The binder in this series covers a mostly helical surface of a plasmid stabilization protein, edged by a short strand, where hydrophobic side chains lie among polar and charged ones. It is a minibinder of 66 residues, folded into three helices.

Target sequence: MGKIRWTEKASNNLQAIHAYIAKDSKTYATRFIKSLIKATTKLEMMPRCGRIVPELESYKFREVIYQNYRIVYRIIEDTEDIEILAVVHGAREIKTAFRQEWEL

Starting binder sequence: MEELKRGIEAMAERMARKNPHLARVIYNIAMSVIDGAKGKSEGEQRAAYQEAYDFAADFHEIVMND

This is the structural model for those sequences.
Amino acid sequence: MGKIRWTEKASNNLQAIHAYIAKDSKTYATRFIKSLIKATTKLEMMPRCGRIVPELESYKFREVIYQNYRIVYRIIEDTEDIEILAVVHGAREIKTAFRQEWEL
Amino acid sequence: MEELKRGIEAMAERMARKNPHLARVIYNIAMSVIDGAKGKSEGEQRAAYQEAYDFAADFHEIVMND
Repeated sequence: MGKIRWTEKASNNLQAIHAYIAKDSKTYATRFIKSLIKATTKLEMMPRCGRIVPELESYKFREVIYQNYRIVYRIIEDTEDIEILAVVHGAREIKTAFRQEWEL
Repeated sequence: MEELKRGIEAMAERMARKNPHLARVIYNIAMSVIDGAKGKSEGEQRAAYQEAYDFAADFHEIVMND
């Protein structure tokens, strides 16, 4: 059974989303972040339930969607661990975020 | 209420063994709740400590319960 690990980038995405929503409602911001994280928990038992990310050229990147946020992850072959790579909004952000970090 | 803060810290340390970056973000959010009550009444500060603890506990359950 694989474990879910959050990258620094994905974790920073969560903090930024929380801060953005908290300007309007701290209570809703907290519940929203909880829902985003909970949307990933099924991946431990069903690692391949997320679709392949259509904007990227690799079969390695999958996503689960929560309310127009795209939670991008990959499966680590050796352990079946799940690595959450980014939480982004919309198609333009996914290309921009992954082009910059992917090209390294 | 220092007992609640120590509880938050202990939960953050346990989460960090599995998810250090996520644990840091959860801890930062919990501490911001406490900081937001700074300068308010003792009752309001106590409520903020409890809210921060409850927030951290919810995420501790999610992160550790797999």

Each round mutates the working design, the best variant so far, and is ranked against it. All structures and outcomes come from computation, with nothing measured at the bench.

Is L22F/F55Q affinity-enhancing, affinity-reducing or neutral? Binder Leu22, in helix 2, rests against the target's Trp6 and Ile37, while Phe55, in helix 3, meets target Thr30. The prediction is strongly affinity-reducing. No reliable bound arrangement emerges, so contacts offer no explanation. A ring may be too bulky at 22, or glutamine too polar at 55.

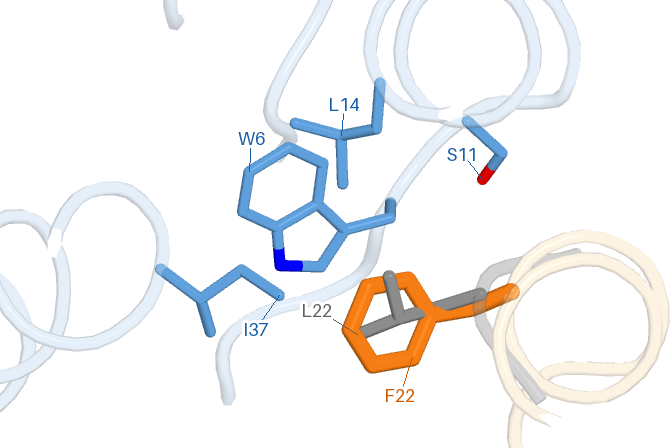
L22F near target Trp6, Ser11 and Ile37, with the old side chain gray, the new one orange and target residues blue. Each close-up shows one of several predicted models, with close polar atoms joined by dashes; the text goes by what most predictions agree on, which may be fewer bonds.

Does H21N/L22Q weaken the interaction? Binder His21 lies against target Thr7 and Glu8, next to Leu22's hydrophobic seat. Yes, predicted binding weakens greatly. The binder shifts, with Asn21 hydrogen-bonding to target Asn12, and Gln22 to target Ser11 and the Trp6 backbone. These bonds probably cannot repay the lost hydrophobic packing, though either mutation could contribute.

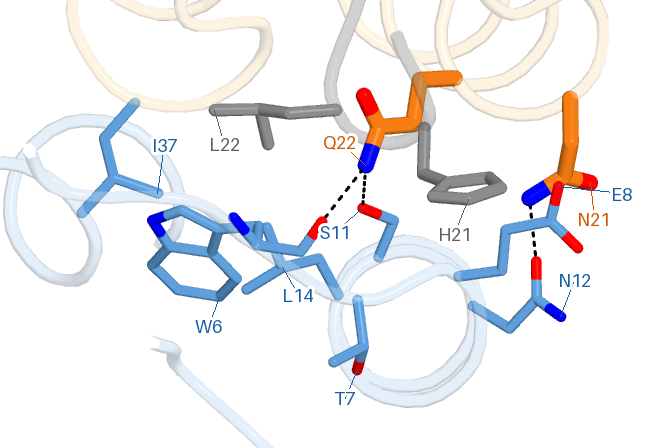
H21N/L22Q beside target Trp6, Glu8, Ser11 and Asn12.

Is H21R alone, replacing the ring that meets target Thr7 and Glu8, a gain or a loss? Seemingly a large loss in modelled binding. Arg21 keeps both neighbors and adds a salt bridge to Glu8, but binder Asn19 and Leu22 lose hydrogen bonds to target Trp6 and Ser11. Accommodating the long arginine may unsettle them.

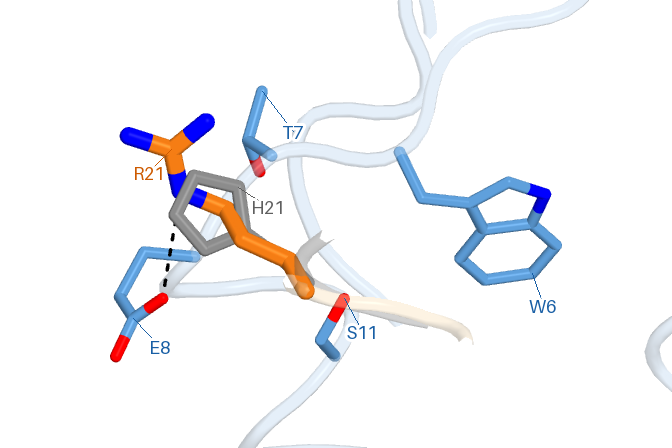
H21R beside target Thr7 and Glu8.

Will R24M/D58E improve, impair or maintain binding? Binder Arg24, in helix 2, only grazes target Glu8 and Asn12, while Asp58, in helix 3, forms a salt bridge with target Lys34. The pair is expected to impair binding. Met24 makes no lasting contact, and Glu58 pairs with both Lys34 and Lys38 on the target, so the contacts do not explain the decline.

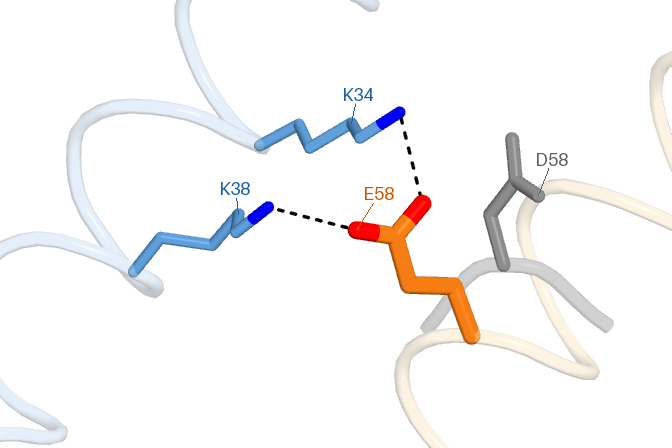
D58E with target Lys34 and Lys38.

How should we classify the effect of N19Y/D66G on affinity? Both sit in binder loops: Asn19 hydrogen-bonds to the target backbone at Ile4 and Trp6, and Asp66 lies against the like-charged target Glu44. Computed affinity drops sharply. Tyr19 reaches target Arg5 but gives up the Trp6 bond, and binder Leu22 parts from target Ile37. Those losses may outweigh any relief from repulsion that glycine brings.

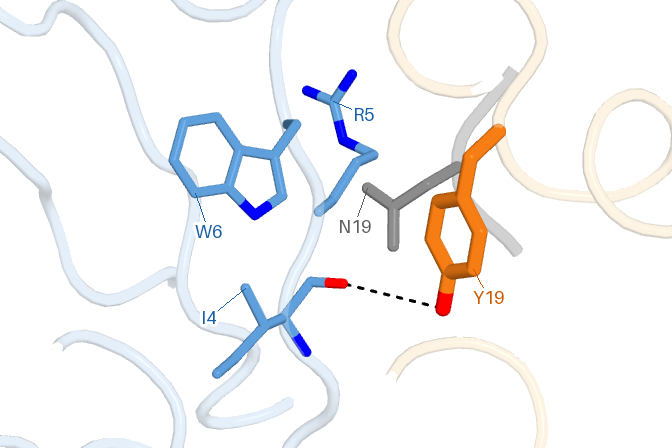
N19Y alongside target Ile4, Arg5 and Trp6.

Does L22D/F59V loosen the binder's hold? Leu22 shares target Ile37 with Phe59, a helix 3 residue that also touches target Ile33 and Lys34. Yes, the predicted interaction is far weaker, with no trustworthy placement of the binder. Burying a charge at 22 is a plausible cost, and valine may be too short at 59.

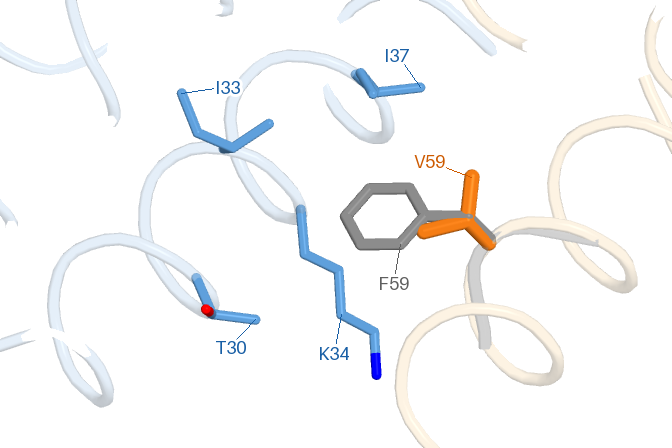
F59V, overlaid on the earlier design's pose, near target Ile33, Lys34 and Ile37.

Would you call E51F a gain or a loss? Binder Glu51, in helix 3, has no consistent partner on the target. It appears to be a gain for predicted binding, and the variant becomes the working design. Phe51 settles against target Thr27 and Thr30, binder Ile29 picks up target Thr30 and Ile33, and binder Asn28 hydrogen-bonds to target Gln15. Threonines carry methyl groups, so the ring probably covers nonpolar surface that glutamate leaves unused.

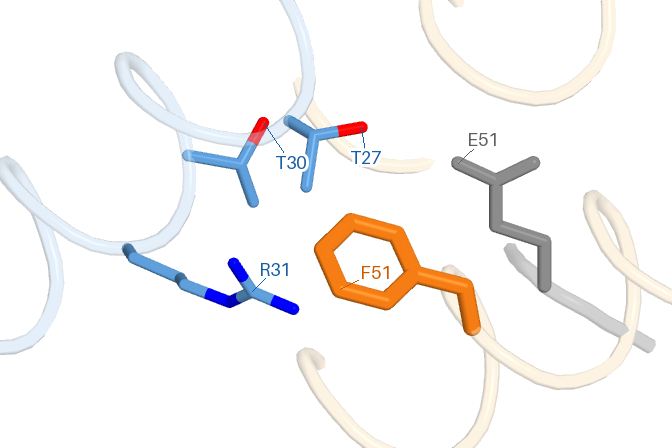
E51F beside target Thr27, Thr30 and Arg31.

Is L22P/R24K likely to improve, impair or maintain binding? Leu22 still sits on target Trp6 and Ile37, and Arg24 now hydrogen-bonds to target Asn12. It is predicted to impair binding severely, leaving no dependable complex to inspect. Proline can distort a helix and lacks leucine's reach, making it the likelier cause, although the lysine is not tested separately.

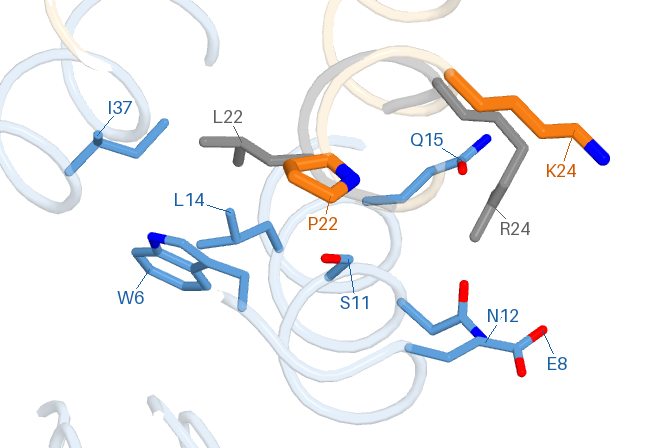
L22P/R24K near target Trp6, Ser11, Asn12 and Ile37.

Does N19D/H21W enhance affinity, reduce it or leave it alone? Binder Asn19 holds the backbone of the target's strand, with His21 against target Thr7 and Glu8. Modelled affinity is greatly reduced, and the binder's position becomes uncertain. Aspartate lacks asparagine's side-chain hydrogen-bond donor, and tryptophan demands more room than histidine; either could matter.

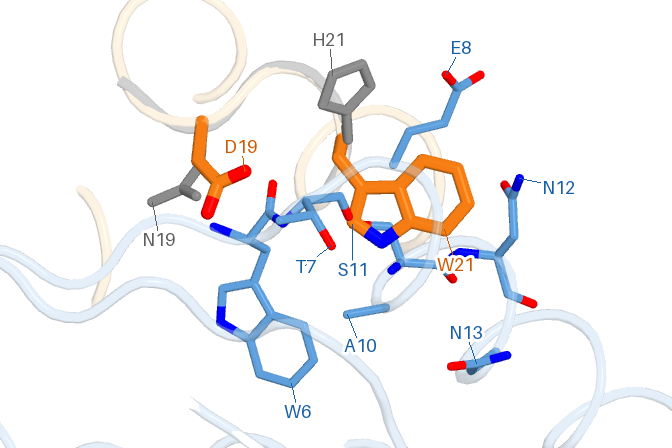
N19D/H21W, overlaid on the earlier design's pose, near target Trp6, Thr7 and Glu8.

Does S32Y/F51Y weaken the interaction? Binder Ser32, in helix 2, makes a backbone hydrogen bond with target Lys26, and Phe51 covers target Thr27 and Thr30. Yes, the computed interaction weakens. Tyr32 spreads over target His18, Ala22 and Lys26, but Tyr51 keeps only Thr30, and binder Val33 loses target Lys26. The added bulk may displace packing that already fits.

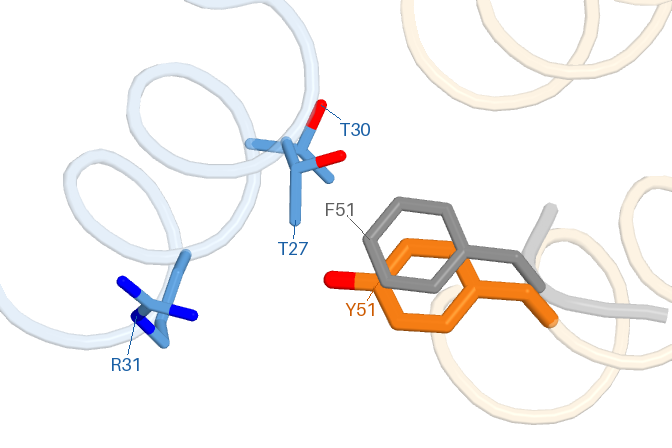
F51Y with target Thr27, Thr30 and Arg31.

Does binding gain or lose from I62T/D66Q? Binder Ile62, in helix 3, leans on target Lys38, while Asp66 now has no stable contact. Predicted binding seems to gain, and both mutations are carried forward. Thr62 just brushes target Thr41, and Gln66 skims target Lys3, Ile4 and Glu44; binder Asn28, Val33 and Phe55 add packing elsewhere. Removing a negative charge near Glu44 may help, but neither mutation is isolated.

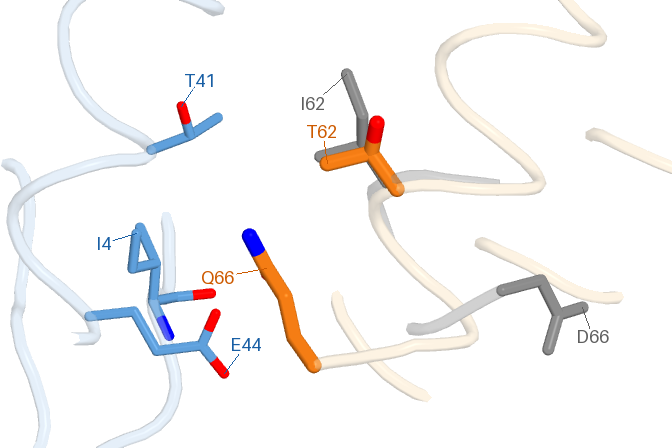
I62T/D66Q near target Ile4, Thr41 and Glu44, with the old binder overlaid on the new pose.

Should Q66I improve, impair or maintain binding? The binder's terminal glutamine has only that glancing contact with target Lys3, Ile4 and Glu44. The mutation is expected to impair binding badly. Ile66 presses against target Ile4 and Thr41 and forms a backbone hydrogen bond with Ile4, yet binder Asn28 and Ile29 let go of target Gln15 and Thr30. Anchoring the tail may pull helix 2 out of its better fit.

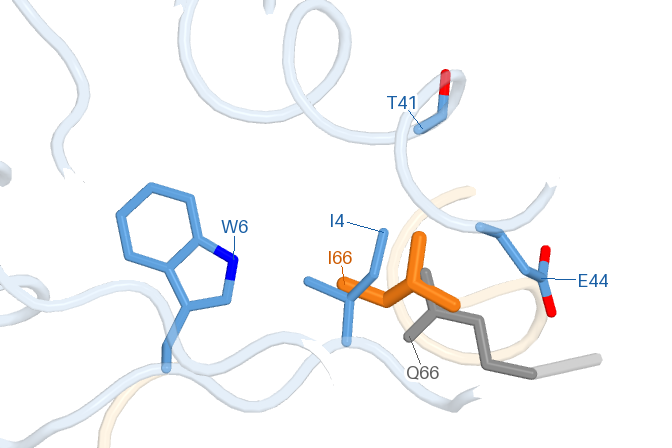
Q66I among target Ile4, Trp6, Thr41 and Glu44.

Is N19E/F59L enhancing, reducing or neutral for affinity? Asn19 bonds to the target backbone at Ile4 and Trp6, and Phe59 now touches target Lys34 and Ile37. The prediction is affinity-enhancing, so both join the working design. Glu19 keeps a bond to the Trp6 backbone and lies along target Arg5 and Trp6, Leu59 retains phenylalanine's partners, and binder Asp58 adds a salt bridge to target Lys38. Glutamate may suit the positive arginine, or the smaller leucine may let helix 3 settle closer.

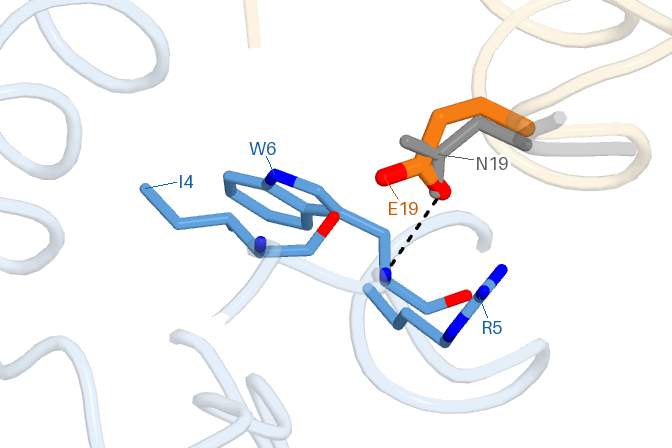
N19E alongside target Ile4, Arg5 and Trp6.

Does V33Q weaken binding? Binder Val33, in helix 2, contacts target Lys26 and Thr30. No, the modelled interaction is essentially unaffected, and valine stays. Gln33 keeps both contacts and adds a hydrogen bond to Thr30, which perhaps only repays the cost of taking a polar group out of water.

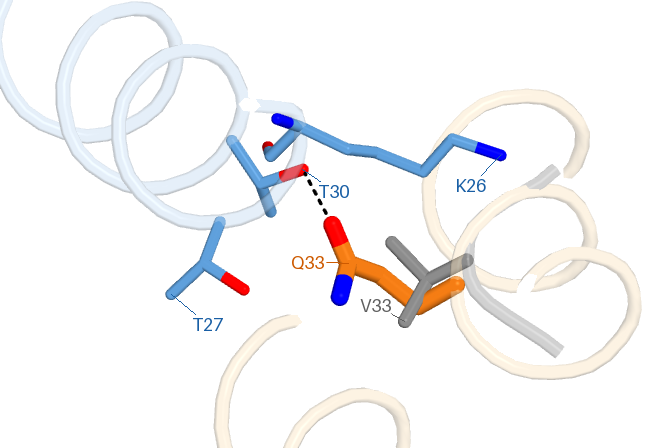
V33Q beside target Lys26, Thr27 and Thr30.

Is I8M/H60E a gain or a loss? Neither binder residue, Ile8 in helix 1 or His60 in helix 3, steadily engages the target. Predicted binding is seemingly a wash, and the working design is unchanged. The replacements also stay off the interface, which probably explains the indifference.

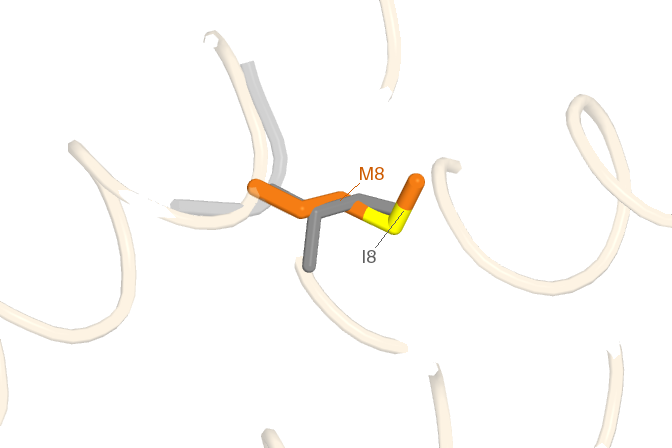
I8M, with no target residue close enough to be drawn.

Would F51Y/D58E improve, impair or maintain binding? Binder Phe51 now spans target Thr27, Thr30 and Arg31, and Asp58 pairs with target Lys34 and Lys38. The prediction is impaired binding. Tyr51 hydrogen-bonds to the Thr27 backbone but loses Arg31, while Glu58 keeps both salt bridges. The hydroxyl may shift the ring, or the longer acid may add flexibility for no return. Each mutation also appears in an earlier losing pair, but never alone.

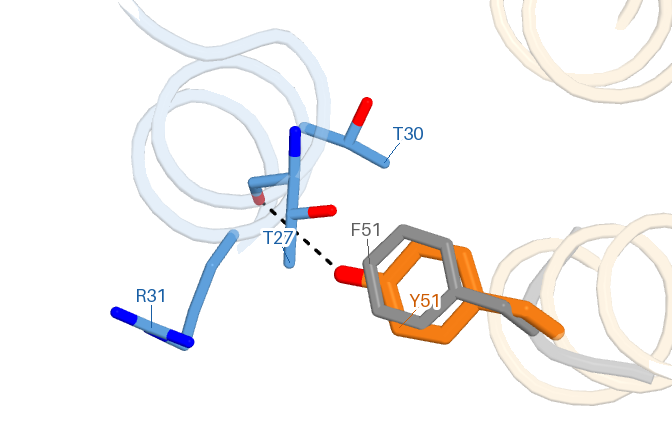
F51Y against target Thr27, Thr30 and Arg31.

The best design overall carries N19E/E51F/F59L/I62T/D66Q. It ranks far above the start, and its interface is predicted with confidence.

Final binder sequence: MEELKRGIEAMAERMARKEPHLARVIYNIAMSVIDGAKGKSEGEQRAAYQFAYDFAADLHETVMNQ

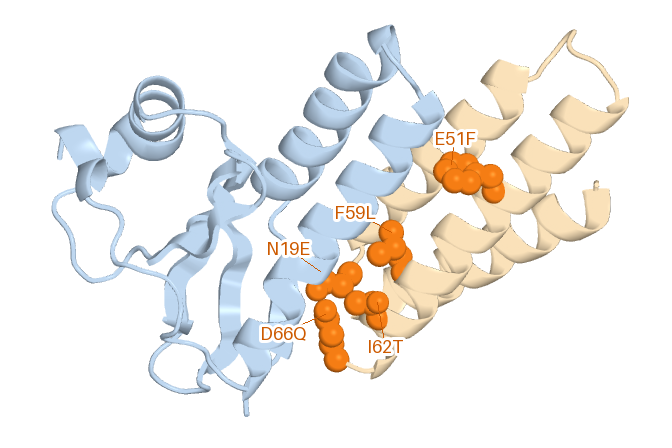
The whole final complex, with the target pale blue, the binder pale orange and side chains that differ from the start as orange spheres.

For this target, the predictions favor a hydrophobic center: binder Leu22 against target Trp6 and Ile37, Leu59 against target Lys34 and Ile37, and Val25 and Ile29 continuing the contact along helix 2. Around target Thr30 they favor phenylalanines at binder positions 51 and 55, with Phe51 the one improvement traced to a single mutation.

Around that center, the favored binder has Glu19 along the target's strand, His21 on target Thr7 and Glu8, Asn28 bonded to target Gln15, and Asp58 paired with target Lys34 and Lys38. Neutral polar residues suit binder positions 62 and 66, and position 33 accepts valine or glutamine.

The predictions argue against replacing binder Leu22 or His21, since every variant that does so fares far worse, although Leu22 is never changed alone. They also disfavor isoleucine at 66 and, less certainly, tyrosine at 51 and glutamate at 58. Above all, they warn against a new salt bridge or hydrogen bond that comes at the expense of the fit elsewhere.